# Editing a minibinder against D-glycero-beta-D-manno-heptose 1-phosphate adenylyltransferase

The target is bacterial D-glycero-beta-D-manno-heptose 1-phosphate adenylyltransferase.

Target sequence: MFKLNSNIEKKLEELRRAGKKLVFTNGCFDIIHAGHIKLLKEARALGDFLIVGLNSDNSVKRLKGANRPINDEMKRRDVLEAIRYVDELIIFEEDTPLELILALKPDVLVKGSDYGKGEIVGEKEVTSWGGKVVRVNLLQGESTTSLIIKCDERITEI

Starting binder: DEDEDEDDEDFDEDSEEGRRRGLEKYKYRLNMQLDDLLDDSEEYYALSKDGSHPKKVKKLRKSLMKQIKRIQKTYDKITELDQ

Predicted complex (target, then binder):
Amino acid sequence: MFKLNSNIEKKLEELRRAGKKLVFTNGCFDIIHAGHIKLLKEARALGDFLIVGLNSDNSVKRLKGANRPINDEMKRRDVLEAIRYVDELIIFEEDTPLELILALKPDVLVKGSDYGKGEIVGEKEVTSWGGKVVRVNLLQGESTTSLIIKCDERITEI
Amino acid sequence: DEDEDEDDEDFDEDSEEGRRRGLEKYKYRLNMQLDDLLDDSEEYYALSKDGSHPKKVKKLRKSLMKQIKRIQKTYDKITELDQ
């Protein structure tokens, strides 16, 4: 069972008491690109408070291999917390955000979808308590992604 | 490219107040840069799909690469000051 710290539990109580909507999304957010900004902006617009679940360094290594992440979790956290759409950030060690989603019980679960179809972790659970699942389409075309990847490769080859 | 580069050494990064003021400045800059990146990326995609403005697309792609480099510098400043 994922354990939330007391500050987050207090914030969740305040939101529910005020009738405000909690939005959740998650990701690795290793190098920030336009797709991430679109995701965060649209997610924040769907509610009153956005919590971002950030994969830990070890979680990223299990998912993407030993050479990732390029930026460690503290750096990724610092930058994500600086983005005005992000109200709170929680690092998770698990391979999926499921345990964090169960602990937060968000009203809106947002996921970026470049493959579009099929399963979103936590969709059944969020729907079971009356929540909504929203897919944010990444920017169409691969040119923006290619620009980010190309720049990243040049930096790592230093 | 001639974005108003901040007069970067206005803050004493060795003091707590200087670090806080610098961090606020770079966070504000980051958010402006990210909004610009999103807007320009959406324009780049739309013009690329349209196909009617190949010279503008090429120029915008080059500008996007410069924006990404500037964002990475701002990113590094935030992580440096937040330590």

All structures and binding outcomes here are computed predictions, and none has been measured.

## Step 1: Asn31→Met

In the binder's first helix, Asn31 hydrogen-bonds to the backbone of target Ala82 and Arg84 and rests against Ile83 and Arg84. Methionine is predicted to be strongly deleterious, so the starting design remains the reference, the best design so far. No reliable bound arrangement emerges, probably because methionine cannot replace the amide's hydrogen bonds.

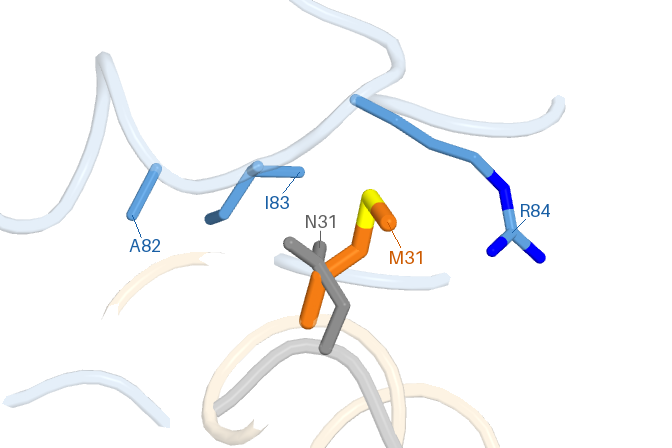
Asn31→Met beside target Ala82, Ile83 and Arg84, with the old side chain gray, the new one orange and target residues blue. Throughout, dashed lines are the polar contacts of just the one model drawn; the discussion ignores those that don't recur across predictions.

## Step 2: Leu38→Val + Gln72→Met

Binder Leu38 lies against target Ile37 and Lys38, while Gln72, in the second helix, grazes target Ile155. The pair comes out behind in the prediction, and the binder's placement becomes uncertain. Valine may be too short and is less suited to a helix, but either edit could be responsible.

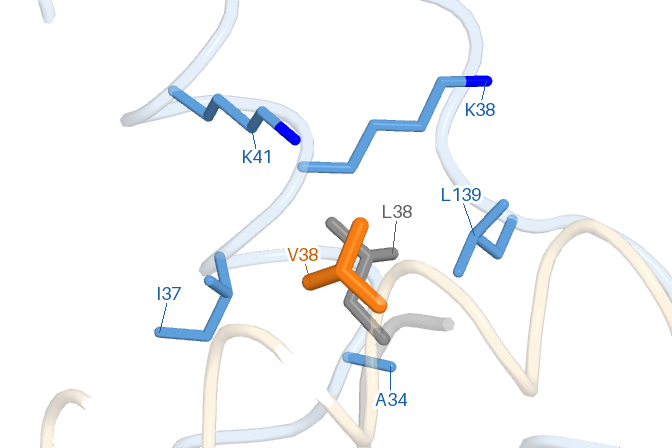
Leu38→Val near target Ala34, Ile37, Lys38, Lys41 and Leu139.

## Step 3: Leu38→Phe + Tyr45→Ile

The same leucine changes along with binder Tyr45, which touches target Gly141. Computed binding goes down sharply, leaving no trustworthy model of the complex. A rigid ring might crowd target Ile37 and Lys38, although this step cannot separate the two edits.

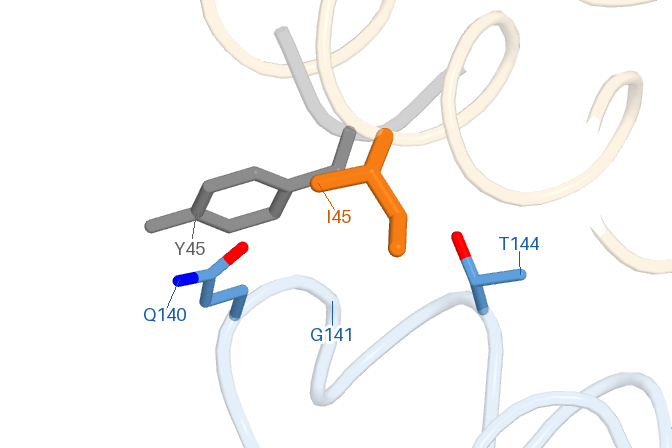
Tyr45→Ile near target Gln140, Gly141 and Thr144.

## Step 4: Asp82→Ser

At the end of the binder's second helix, Asp82 sits against target Asp78, bringing negative charges together. Serine is predicted to improve binding greatly, and this design becomes the reference. It still touches Asp78, and binder Lys69 now meets target Cys151. The likely benefit is removing repulsion while keeping a small polar contact.

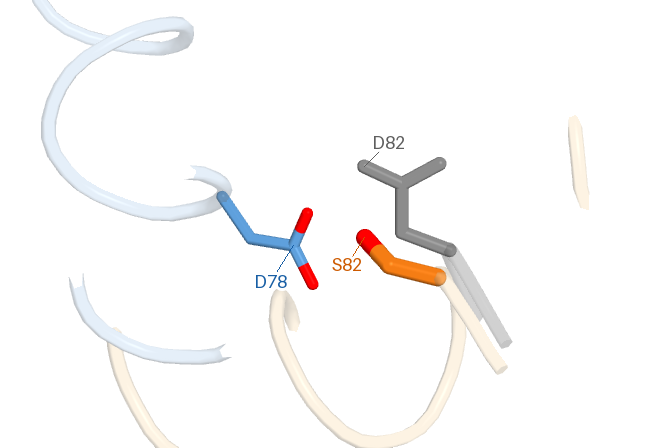
Asp82→Ser beside target Asp78.

## Step 5: Arg61→Pro

Arg61, in the binder's second helix, leans on target Leu147, close to the similarly charged Lys150. Proline is expected to hurt and is not kept. It makes no steady target contact, the binder shifts, and its Leu64 and Ile68 lose target Leu147, with Ile68 also losing Ile148. Helix distortion probably outweighs any relief from repulsion.

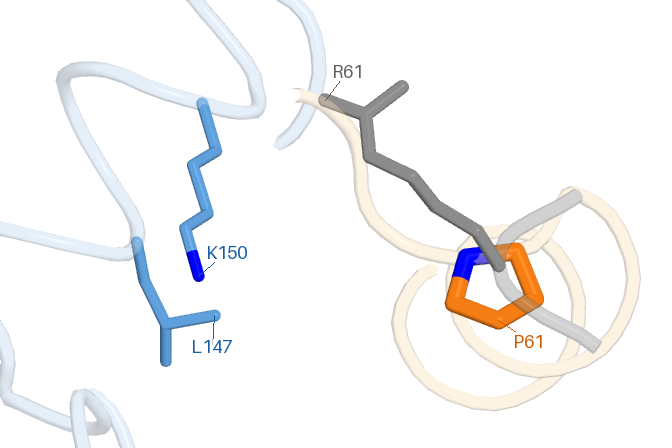
Arg61→Pro near target Leu147 and Lys150.

## Step 6: Asn31→Gln

This edit lengthens the binder side chain that hydrogen-bonds to the backbone of target Ala82 and Arg84. The variant falls far behind the reference in the prediction and cannot be placed with confidence. Since glutamine retains the amide, the site seems to require asparagine's reach as well as its chemistry.

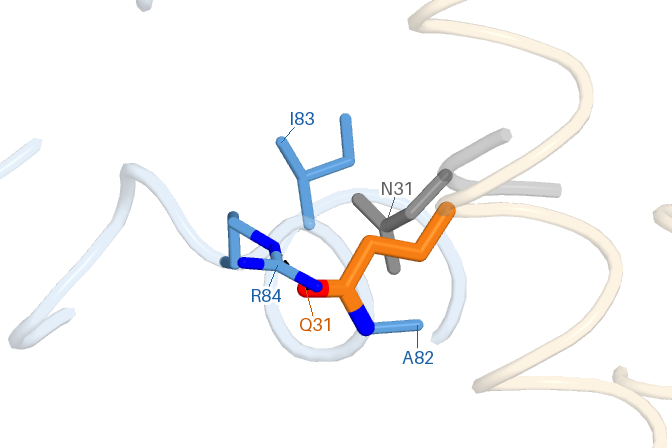
Asn31→Gln beside target Ala82, Ile83 and Arg84.

## Step 7: Lys69→Arg

Lys69, on the binder's second helix, touches target Cys151. Arginine is predicted to be neutral, so lysine stays. The new side chain finds no consistent partner, and binder Ile68 loses target Leu147 and Ile148, suggesting that these particular contacts contribute little.

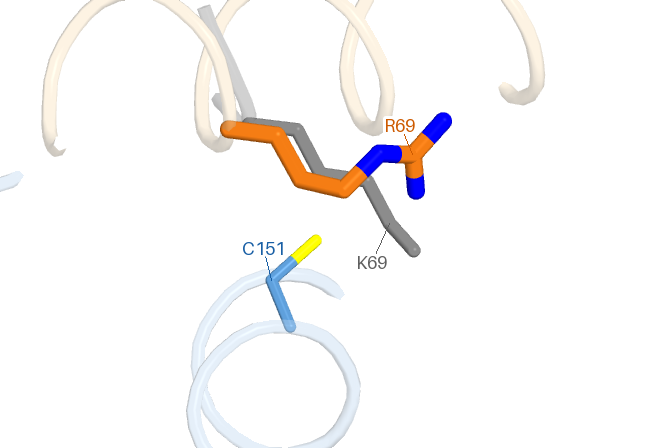
Lys69→Arg near target Cys151.

## Step 8: Leu38→Glu

Binder Leu38, nestled against target Ile37 and Lys38, now changes alone. Glutamate is predicted to impair binding severely, and no dependable bound arrangement remains. Despite the target lysines nearby, this spot appears to need nonpolar packing, and partly burying a charge would be costly.

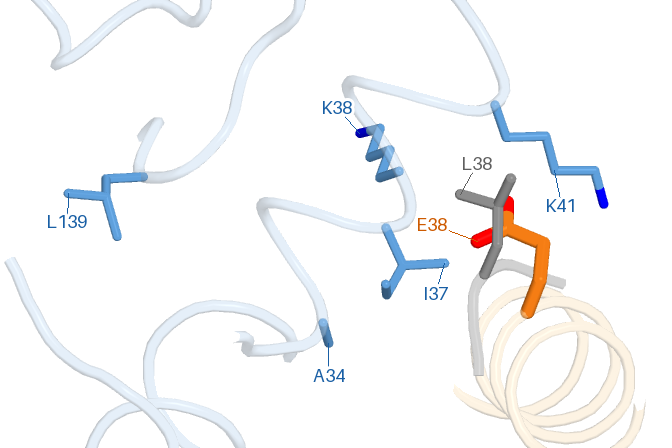
Leu38→Glu among target Ala34, Ile37, Lys38, Lys41 and Leu139.

## Step 9: Arg61→Ala + Tyr75→Gln

Binder Arg61 contacts target Leu147 near Lys150, and Tyr75, farther along the same helix, contacts target Ile32 and Val79. Computed binding goes up, and both edits enter the reference. Ala61 only brushes Leu147, while Gln75 keeps Val79. Alanine may relieve repulsion from Lys150 while supporting the helix, unlike proline, but neither edit can be credited alone.

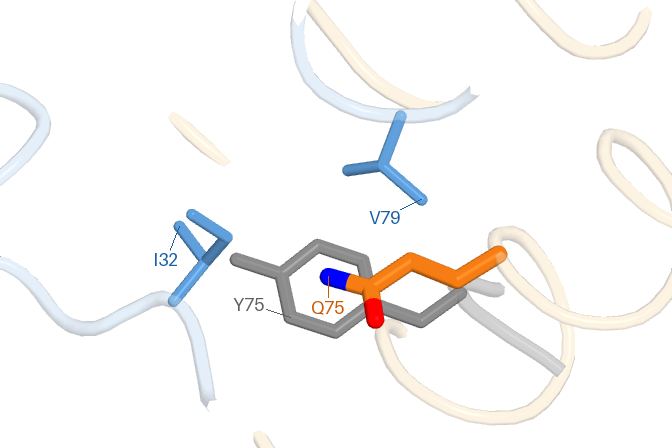
Tyr75→Gln near target Ile32 and Val79.

## Step 10: Tyr44→Phe

Tyr44, on the binder's first helix, rests on target Ser143 and Leu147. Removing its hydroxyl leaves computed binding about the same, and the reference stands. Phe44 retains only Leu147, which suggests the hydroxyl is dispensable.

Other contacts reshuffle in ways that may cancel. Binder Ala61 gains target Cys151 as Ile68 loses it, binder Leu64 trades target Leu147 for Ile148, and binder Met65 also reaches Ile148.

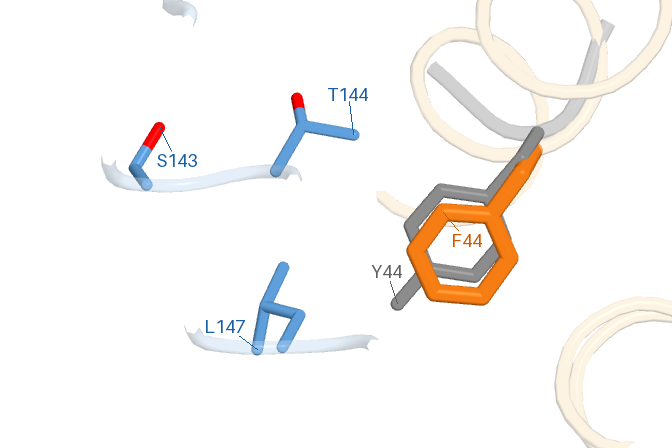
Tyr44→Phe near target Ser143, Thr144 and Leu147.

## Step 11: Ile68→Tyr

Midway along the binder's second helix, Ile68 touches target Cys151. Tyrosine is predicted to be beneficial and joins the reference. It packs against target His33, Ile148 and Cys151 and hydrogen-bonds to the backbone of Ala34. The larger ring plausibly bridges two stretches of the target, with its hydroxyl anchoring the far end.

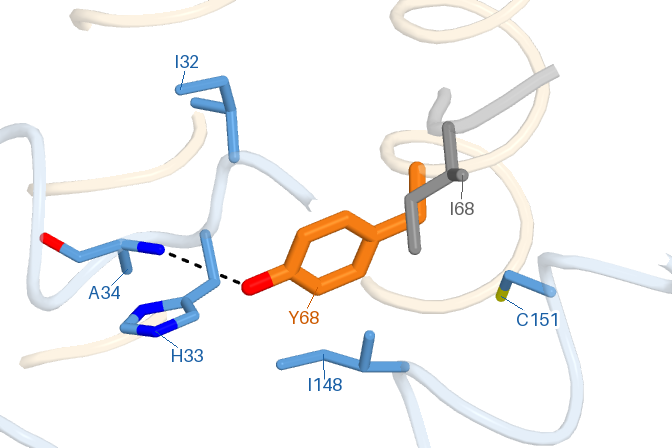
Ile68→Tyr among target Ile32, His33, Ala34, Ile148 and Cys151.

## Step 12: Leu30→Met

Leu30, in the binder's first helix, skims target Val79, Ala82 and Ile83. Methionine comes out level in the prediction and is not retained. It sits more closely against Ala82 and Ile83, but binder Tyr68 loses target Ile148, possibly offsetting that gain.

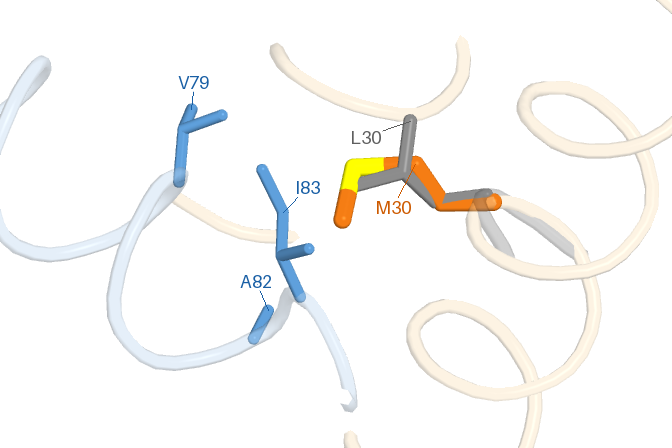
Leu30→Met near target Val79, Ala82 and Ile83.

## Step 13: Ile78→Arg

Late in the binder's second helix, Ile78 meets target Ala82. Arginine is predicted to be deleterious, so isoleucine stays. The Ala82 contact survives, but binder Met65, Thr79 and Ser82 lose target Lys150, Lys75 and Asp78, respectively. The long, charged side chain may unsettle the helix's fit, and it forms no compensating salt bridge with Asp78.

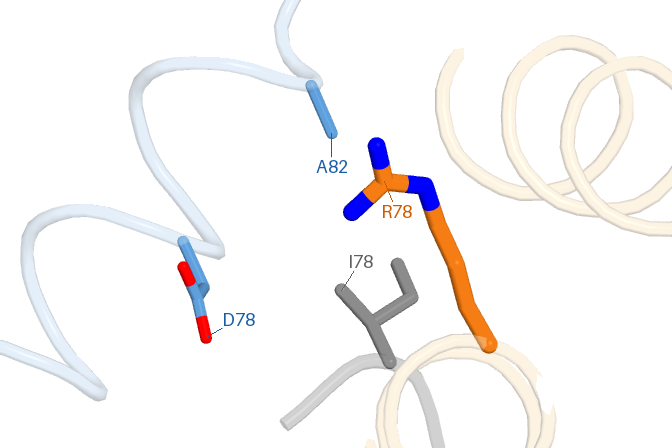
Ile78→Arg near target Asp78 and Ala82.

## Step 14: Lys27→Ile + Tyr45→Ile

On the binder's first helix, Lys27 lies against target Ala82, and Tyr45 just reaches target Leu139. Together the edits are expected to make little difference, and neither is kept. Ile27 preserves the Ala82 contact, while Ile45 meets target Gln140 and Thr144. Tolerance of Ile45 here points toward Leu38→Phe as the problem in step 3, though the backgrounds differ and neither edit is isolated.

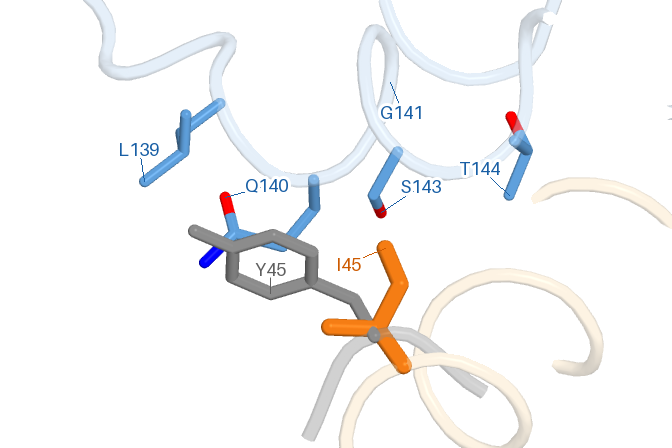
Tyr45→Ile near target Leu139, Gln140, Gly141, Ser143 and Thr144.

## Step 15: Leu64→Arg

Binder Leu64 makes a nonpolar contact with target Leu147. Computed binding is essentially unchanged with arginine, and the reference holds. Arg64 forms a salt bridge with target Glu142, while binder Tyr45 gains target Gln140 and Gly141 and a hydrogen bond to the Glu142 backbone. Losses may balance these gains: binder Glu42 leaves target Leu139, and binder Tyr44 leaves target Ser143 and Leu147.

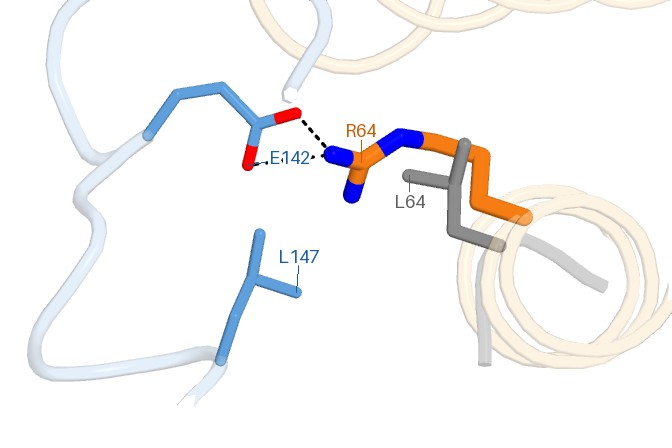
Leu64→Arg near target Glu142 and Leu147.

## The final design and what the predictions favor

The best design is the reference from step 11, carrying Arg61→Ala + Ile68→Tyr + Tyr75→Gln + Asp82→Ser. It comes out far ahead of the start in the prediction, with a confidently modelled interface.

Final binder: DEDEDEDDEDFDEDSEEGRRRGLEKYKYRLNMQLDDLLDDSEEYYALSKDGSHPKKVKKLAKSLMKQYKRIQKTQDKITELSQ

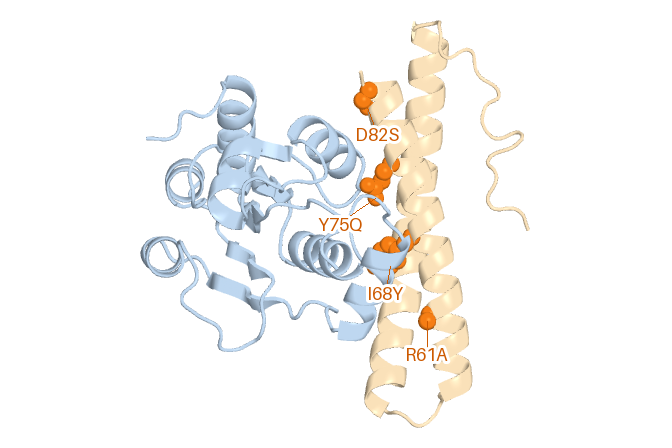
The final complex, with the target pale blue, the binder pale orange and side chains that differ from the start as orange spheres.

On the binder's first helix, the predictions favor asparagine at 31 for hydrogen bonds to the target backbone, and leucine at 38 against target Ile37 and Lys38. Binder Leu34 and Leu37 add nonpolar packing, and Asp35 pairs with target Arg84 and Tyr85, though no step tests these three.

On the second helix, they favor tyrosine at 68 spanning target His33 and Cys151, isoleucine over arginine at 78, and a small, uncharged serine at 82. Ala61 and Gln75 are favored as a pair. The edits tried at binder positions 30, 44, 64 and 69, and at 27 and 45 together, are predicted to be neutral, so new contacts alone do not promise a gain.

The predictions argue against a negative charge facing target Asp78, proline within the second helix, longer replacements for binder Asn31, and charge, or probably a different shape, in place of binder Leu38.